The target is a PTS EIIA type-2 domain-containing protein from Planctomycetota: MLLTDLLHPDCIEVPLVCKNKQDAIFQLIDTLAQKHNLTDAQQLKDAVWERENTRTTGMGFHIAIPHGKTSSCDKLIMGVGIPQEPLEFGSVDGKPVKLILLLISPADQTKEHIQVLSAVSRMLVIEDVREAFFHAKEKPEVYDLLVKYQPSD

The binder is a 124-residue nanobody, starting from this sequence: EVQLVESGGGVVQPGRSLRLSCAASGFTFSSYVMHWVRQAPGKGLEWIGYIDEGGSTFYNPSLKSLVTISRDDSTNTLYLQMNSLRAEDTAIYYCAKNAPRLEDDPPFFFIDYWGKGTLVTVSS

The predicted pose of the binder on its target:
Amino acid sequence: MLLTDLLHPDCIEVPLVCKNKQDAIFQLIDTLAQKHNLTDAQQLKDAVWERENTRTTGMGFHIAIPHGKTSSCDKLIMGVGIPQEPLEFGSVDGKPVKLILLLISPADQTKEHIQVLSAVSRMLVIEDVREAFFHAKEKPEVYDLLVKYQPSD
Amino acid sequence: EVQLVESGGGVVQPGRSLRLSCAASGFTFSSYVMHWVRQAPGKGLEWIGYIDEGGSTFYNPSLKSLVTISRDDSTNTLYLQMNSLRAEDTAIYYCAKNAPRLEDDPPFFFIDYWGKGTLVTVSS
């Protein structure tokens, strides 16, 4: 499963203009709901925020990967945001976040959910890859970086 | 209380090998993914690799040919073997513990505890 199969370019926000962590996550969810014609964006927001409140998804290295499962979608979908300013996220290393990858998954696709999060995490622990994403200014640049660096099966 | 104590650092000549150790306590070592991370002077953190609970490893591609991570669950010890050391390998090397798994999280997603590090200086 390629990460580009999950990401529509319209679900990339560069810059993501937001007030705080919750606003950033909710804006990305609204973008996903609009693009994918989802009928209950609030249920998605509740699921992702509940997971985020259990333990931050700010994994360190200026990266956050908020995620959630819901019965209101039938395929995995991804959003990407680059905050206009480094964003306080409560990350495990105490550093602000410069890149957010949001994953929404069907409740019955736990294996695929874990596989995607693992692929994203393995890609983004590499410094050169992170730096390339941090310097992207436009949606096509972000999409092309994902094409270039995404793990292939 | 989780404790991670690195040792084995020091001054080493270019081209030589060095093995670092990390003594772990305060948690069930065999149940956690463990990491090595380094920080060269004036630079950001560089992830080296992890070893999972079953002994499988994954490495930073730029370092893969130079490093080997191993663990000994009977002594609660994590190891980093480094070969063919270069001046650019001068760094503080940190042992790090992954957080407990949550059901829907990836296996190496979060580092929740760091050691204090051990300095390796590669110098002629």
């Amino acid at each position: 499963m390629l990460l580009t199969d999950l990401l529509h370019p319209d679900c990339i926000e560069v810059p993501l203009v937001c007030k705080n962590k919750q606003d950033a996550i909710f804006q990305l969810i609204d973008t996903l709901a609009q693009k994918h014609n989802l009928t209950d964006a609030q249920q998605l927001k509740d699921a992702v925020w509940e997971r985020e409140n259990t333990r931050t998804t700010g994994m360190g290295f200026h990266i956050a990967i908020p995620h959630g499962k819901t019965s209101s979608c039938d395929k995995l979908i991804m959003g990407v945001g680059i905050p206009q300013e480094p964003l306080e996220f409560g990350s495990v290393d105490g550093k602000p976040v410069k890149l957010i990858l949001l994953l929404i998954s069907p409740a019955d696709q736990t294996k695929e959910h874990i596989q995607v999060l693992s692929a994203v995490s393995r890609m983004l622990v590499i410094e050169d890859v992170r730096e390339a994403f941090f310097h992207a200014k436009e949606k096509p640049e972000v999409y092309d970086l994902l094409v270039k660096y995404q793990p292939s099966d | 209380e989780v404790q991670l104590v690195e040792s084995g650092g020091g001054v080493v000549q270019p081209g030589r090998s060095l093995r670092l150790s990390c003594a772990a306590s305060g948690f069930t070592f065999s149940s956690y993914v463990m990491h090595w991370v380094r920080q060269a002077p004036g630079k950001g953190l560089e992830w080296i690799g992890y070893i999972d609970e079953g002994g499988s490893t994954f490495y930073n591609p730029s370092l893969k040919s130079l490093v080997t991570i191993s663990r000994d669950d009977s002594t609660n010890t994590l190891y980093l073997q480094m070969n063919s050391l270069r001046a650019e390998d001068t760094a503080i090397y940190y042992c790090a513990k992954n957080a407990p798994r949550l059901e829907d999280d990836p296996p190496f997603f979060f580092i929740d505890y760091w050691g204090k590090g051990t300095l390796v200086t590669v110098s002629s």

The site combines a basic patch (target R51, R55 and K69, with H67), a hydrophobic loop (target M59, F61 and I63), and a mostly helical stretch from target T110 to I126. Numbering is sequential along each chain, not by an antibody scheme, and residues belong to the binder unless marked as the target's. All structures and binding effects here are predicted, not measured.

## Mutant 1

Y50 hydrogen-bonds to target R122, while D105 forms salt bridges with target R51 and R55 and a hydrogen bond with target H67. Is Y50→Q + D105→Y harmful or helpful to the complex?

Very harmful, the prediction says. No reliable binding pose emerges. Removing a charge that pairs with two arginines may be responsible, though Q50 could share the blame.

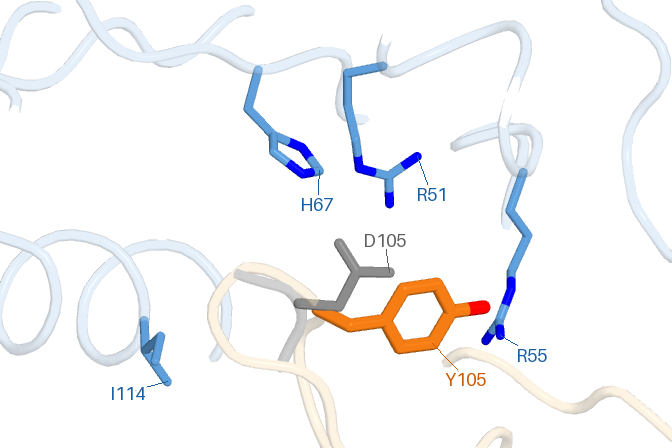
D105→Y beside target R51, R55 and H67, with the old side chain gray, the new one orange and target residues blue. Each close-up shows one of several predicted models, with close polar atoms joined by dashes; only those that persist from model to model count as bonds in the text.

## Mutant 2

L102 rests against target R55, and D104 pairs with target K69. Does L102→Y + D104→Y improve binding?

No, predicted binding gets worse. Y102 touches target R51, T54 and R55, and Y104 meets target K69 and T110. The extra packing apparently cannot replace the lost salt bridge.

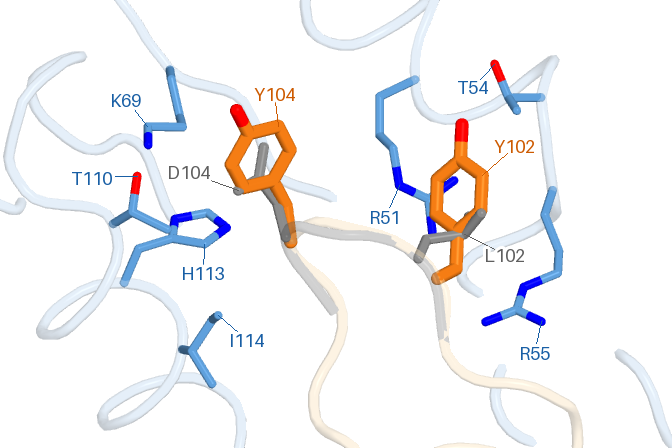
L102→Y + D104→Y among target R51, R55, K69 and T110.

## Mutant 3

F58 contacts target R122, L102 target R55, and P106 target L117 and S118. How does F58→I + L102→V + P106→E affect recognition?

Modelled recognition suffers badly. The binder shifts: I58 only grazes target R122, V102 stays on target R55, and E106 pairs with that same arginine. Framework contacts with target I126 disappear, suggesting that the new salt bridge comes at the expense of the hold around the helix.

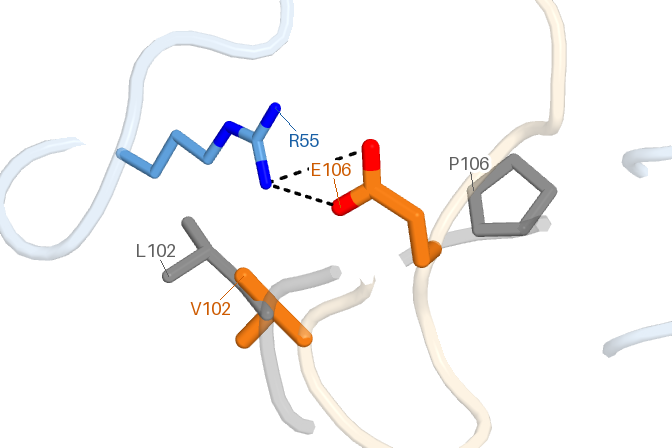
P106→E + L102→V near target R55, with the old binder laid onto the new pose.

## Mutant 4

L102 leans on target R55, and F109 on target M59. Which way does affinity move with L102→D + F109→M?

Downward, as computed. D102 hardly reaches target R55 despite their opposite charges, and M109 moves to target T57, I65 and H67. Either residue's lost packing could explain the drop.

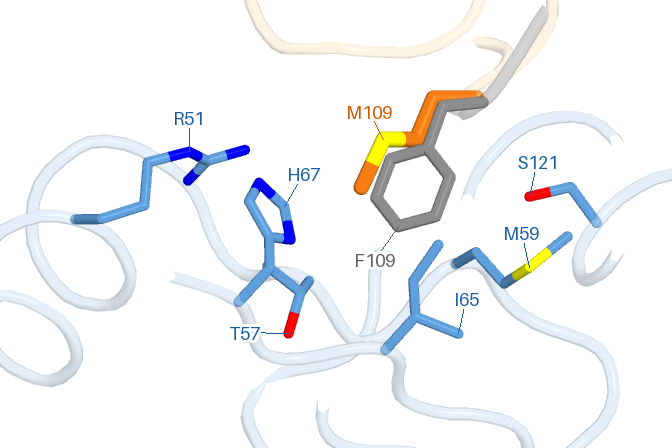
F109→M with target T57, M59, I65 and H67.

## Mutant 5

Y50 bonds to target R122, F110 covers target T57 and M59, and I111 brushes target V92. Is the interaction likely to be reinforced by Y50→R + F110→Q + I111→V?

No, it is predicted to be severely undermined. R50 finds no stable partner, Q110 hydrogen-bonds to the backbone of target T56, and V111 stays peripheral. Repulsion between R50 and target R122 is one plausible cost, and lost hydrophobic cover is another.

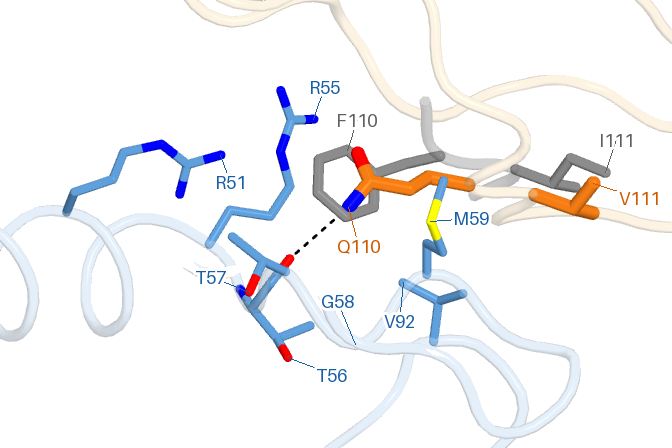
F110→Q + I111→V near target T56, T57, M59 and V92.

## Mutant 6

F108 lies against target S121 and R122, and F109 against target M59. With F108→P + F109→M, does the binder hold on any differently?

Yes, it is expected to lose some hold. P108 makes no lasting contact, and M109 turns to target S121 and V125. The framework gains a hydrogen bond to target E127 but leaves target I126, perhaps because proline reshapes the CDR3 loop.

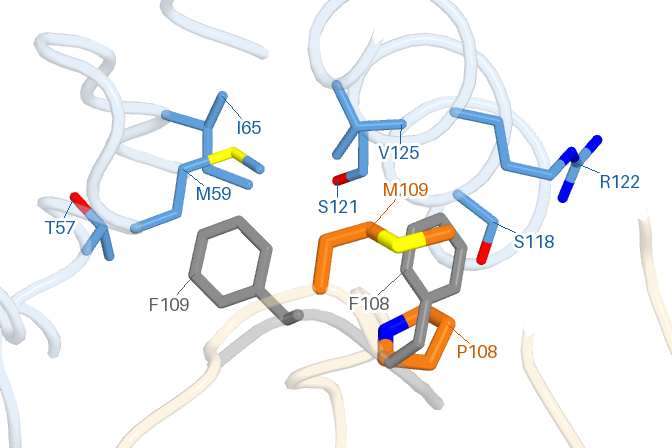
F108→P + F109→M with target M59, S121, R122 and V125.

## Mutant 7

D105 engages target R51, R55 and H67, F108 target S121 and R122, and F110 target T57 and M59. Does D105→E + F108→Y + F110→M harm or help the complex?

It helps in the prediction, and this mutant becomes the running best. E105 keeps its bonds to target R51 and H67 and now packs against both, though the bridge to target R55 goes. Y108 meets target I65, and M110 spans target M59 and V92. Glutamate's reach and methionine's flexibility may improve the fit, but the contributions cannot be separated.

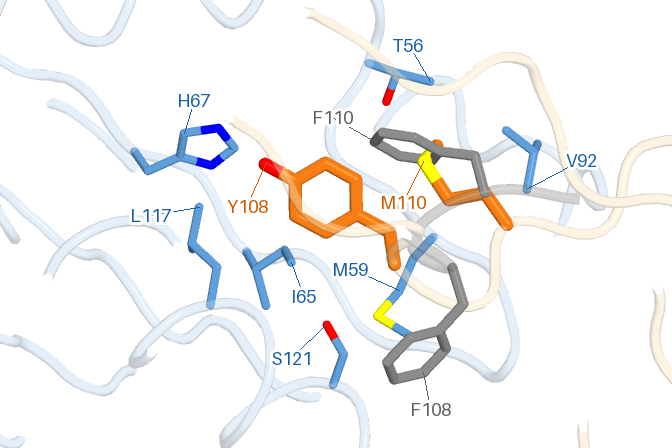
F108→Y + F110→M among target M59, I65, V92 and S121.

## Mutant 8

F29 has no regular target contact, while Y50 hydrogen-bonds to target R122. Does F29→I + Y50→W improve binding?

Yes, predicted binding improves, and both changes carry forward. I29 remains off the interface and W50 only skims target S121. Elsewhere, Y108 and F109 gain contacts with target S121, and F109 reaches target L124, so the benefit may be indirect.

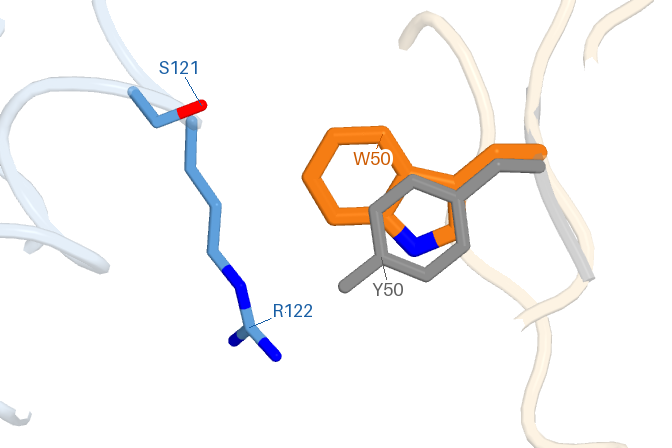
Y50→W beside target S121 and R122.

## Mutant 9

F58 sits against target R122, and D104 pairs with target K69 while touching target T110. What does F58→L + D104→R do to recognition?

Predicted recognition suffers greatly, leaving no dependable pose. Arginine would put a positive charge beside the target's lysine, a likely source of repulsion, and losing the F58 ring may add to the damage.

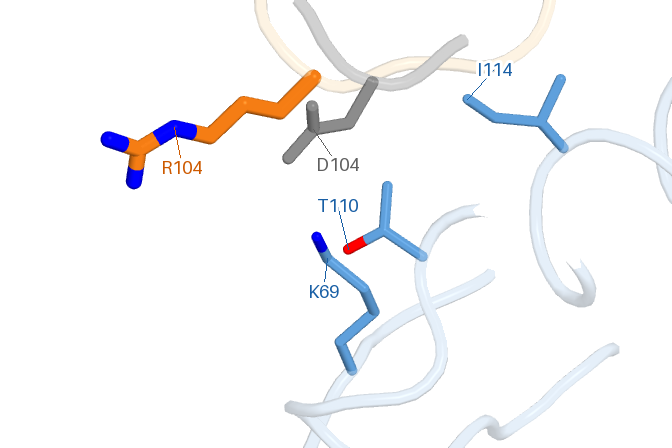
D104→R laid onto the earlier design's pose, near target K69, T110 and I114.

## Mutant 10

A99 grazes target R55, and the backbone of P100 hydrogen-bonds to it. Where does affinity go with A99→G + P100→D?

Sharply downward, by prediction. Both contacts survive, but Y108 and F109 lose interactions with target S121. Adding glycine and removing proline may leave the loop too loose.

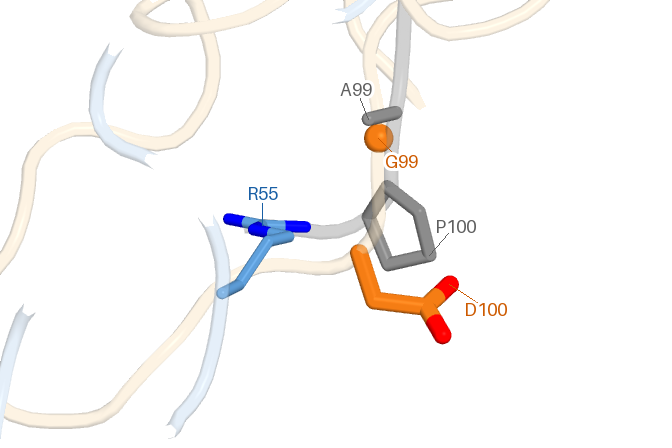
A99→G + P100→D next to target R55.

## Mutant 11

W50 skims target S121, L102 contacts target R55, and P106 nestles against target I114, L117 and S118. Is W50→L + L102→R + P106→L likely to reinforce the interaction?

No, it is expected to undermine it heavily. Without a trustworthy pose, contacts cannot explain why, although arginine beside target R55 and the loss of a rigid proline are both suspects.

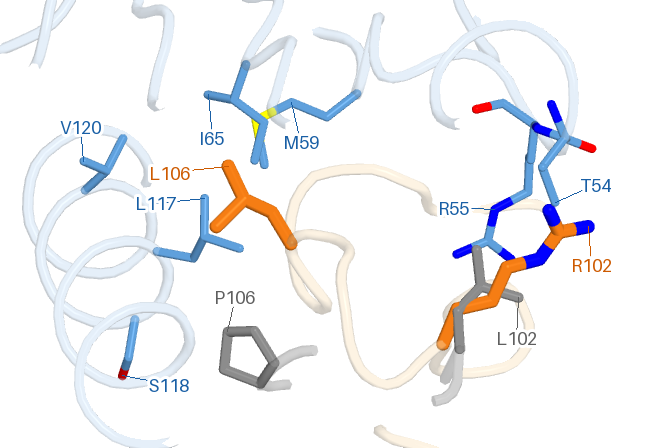
L102→R + P106→L laid onto the earlier design's pose, near target R55, L117 and S118.

## Mutant 12

L102 touches target R55, and E105 bonds to target R51 and H67. If we swap in L102→D + E105→D, does the grip change?

Yes, the modelled grip is far weaker. D102 again makes little contact, and D105 keeps target R51 but loses target H67. Aspartate seems a poor substitute for leucine's packing, and at 105 it may be too short for the loop's present arrangement.

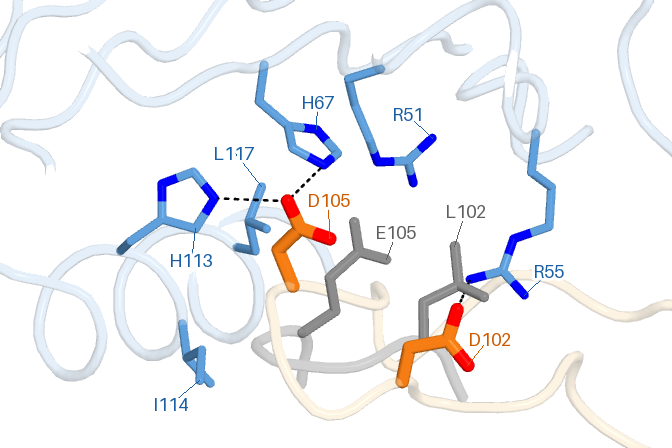
L102→D + E105→D with target R51, R55 and H67.

## Mutant 13

A99 scarcely reaches target R55, while Y108 hydrogen-bonds to target R51 and contacts target M59, I65 and S121. Is A99→L + Y108→N harmful or helpful?

Helpful, as computed, making this the running best. L99 lies against target R55 and V92, while N108 retains only target M59. Leucine plausibly fills space that alanine leaves empty, though neither change is tested alone.

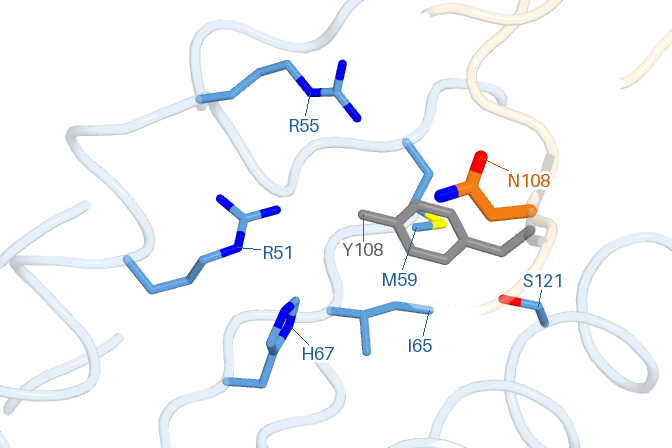
Y108→N among target R51, M59, I65 and S121.

## Mutant 14

F58 rests on target R122, and L102 on target R55. Does F58→T + L102→M improve binding?

No, predicted binding is much worse. The binder shifts, M102 spreads over target R51, T54 and R55, and T58 has no steady partner. W47 and N60 also leave target I126, hinting that the F58 ring helps seat this side of the nanobody.

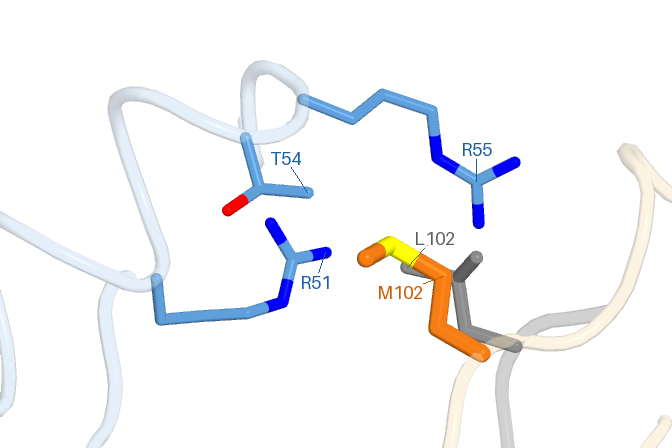
L102→M beside target R51, T54 and R55.

## Mutant 15

F58 contacts target R122, and L99 spans target R55 and V92. Which direction does affinity take with F58→V + L99→D?

Steeply downward, in the prediction. V58 touches target R122 and I126, and D99 forms a salt bridge with target R55. These probably fail to repay the lost leucine packing and the departure of W47 and N60 from target I126.

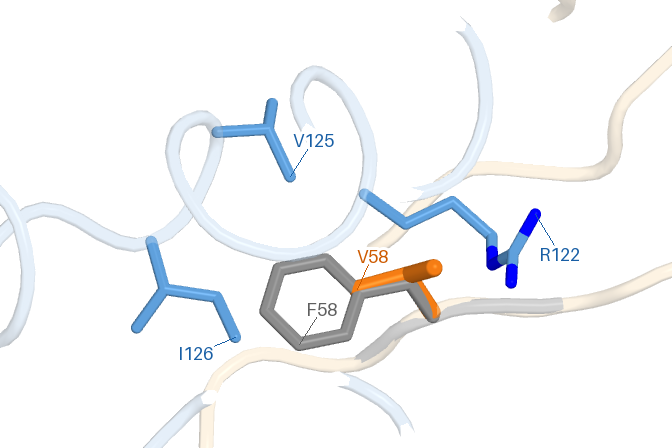
F58→V near target R122, V125 and I126, with the old binder laid onto the new pose.

## Mutant 16

L99 meets target R55 and V92, N108 target M59, and M110 target T56, M59 and V92. Does the binder hold on differently with L99→G + N108→F + M110→F?

Yes, its computed hold weakens. F108 makes broad contact, including target M59, L117 and S121, but G99 offers almost none, and F110 trades target M59 for target R55. Losing leucine's bulk may outweigh the gains.

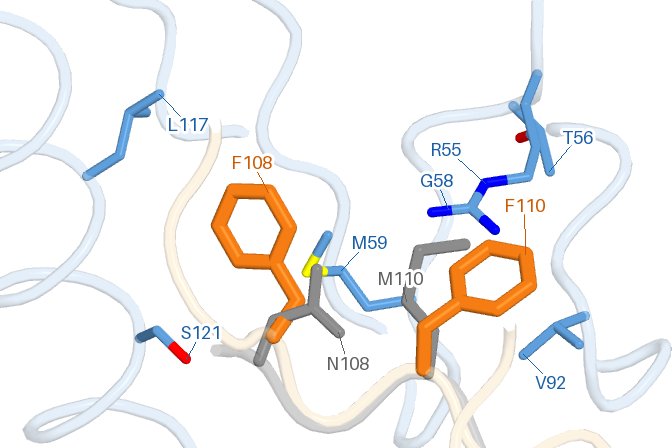
N108→F + M110→F among target R55, M59, V92 and S121.

## What this target wants

The best design is mutant 13, predicted to bind far better than the start. It carries F29→I + Y50→W + A99→L + D105→E + F108→N + F110→M.

Its sequence is: EVQLVESGGGVVQPGRSLRLSCAASGFTISSYVMHWVRQAPGKGLEWIGWIDEGGSTFYNPSLKSLVTISRDDSTNTLYLQMNSLRAEDTAIYYCAKNLPRLEDEPPNFMIDYWGKGTLVTVSS

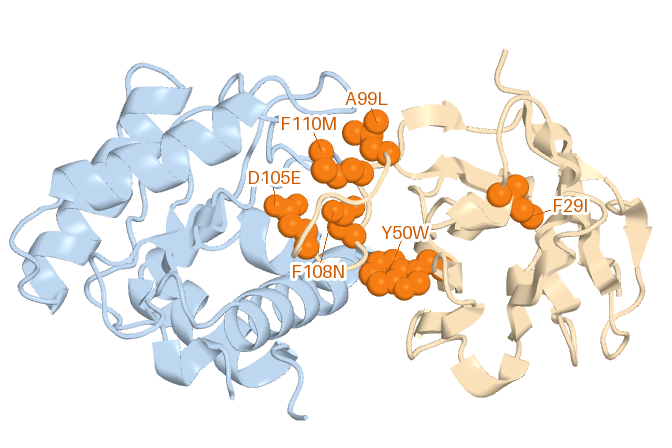
The final complex, with the target pale blue, the binder pale orange and side chains that differ from the start as orange spheres.

The predictions favor a CDR3 that meets the basic patch with well-placed acids: D104 for target K69, and E105 for target R51 and H67. Around target R55, they favor leucines at 99 and 102, with P100 supplying a backbone hydrogen bond. Hydrophobic side chains carry much of the rest, with P106 on the helix, F109 between the helix and the hydrophobic loop, and M110 on target M59 and V92. Position 108 does not appear to need a ring.

Outside CDR3, they favor aromatic W50 and F58 against target R122, and framework W47, N60 and P61 against target I126.

Because every mutant combines changes, the warnings are inferences: avoid smaller residues at 58, glycine at 99, aspartate at 99 or 102, arginine facing the target's positive charges, and replacing P100 or P106. A new salt bridge seems a poor bargain when it costs existing packing.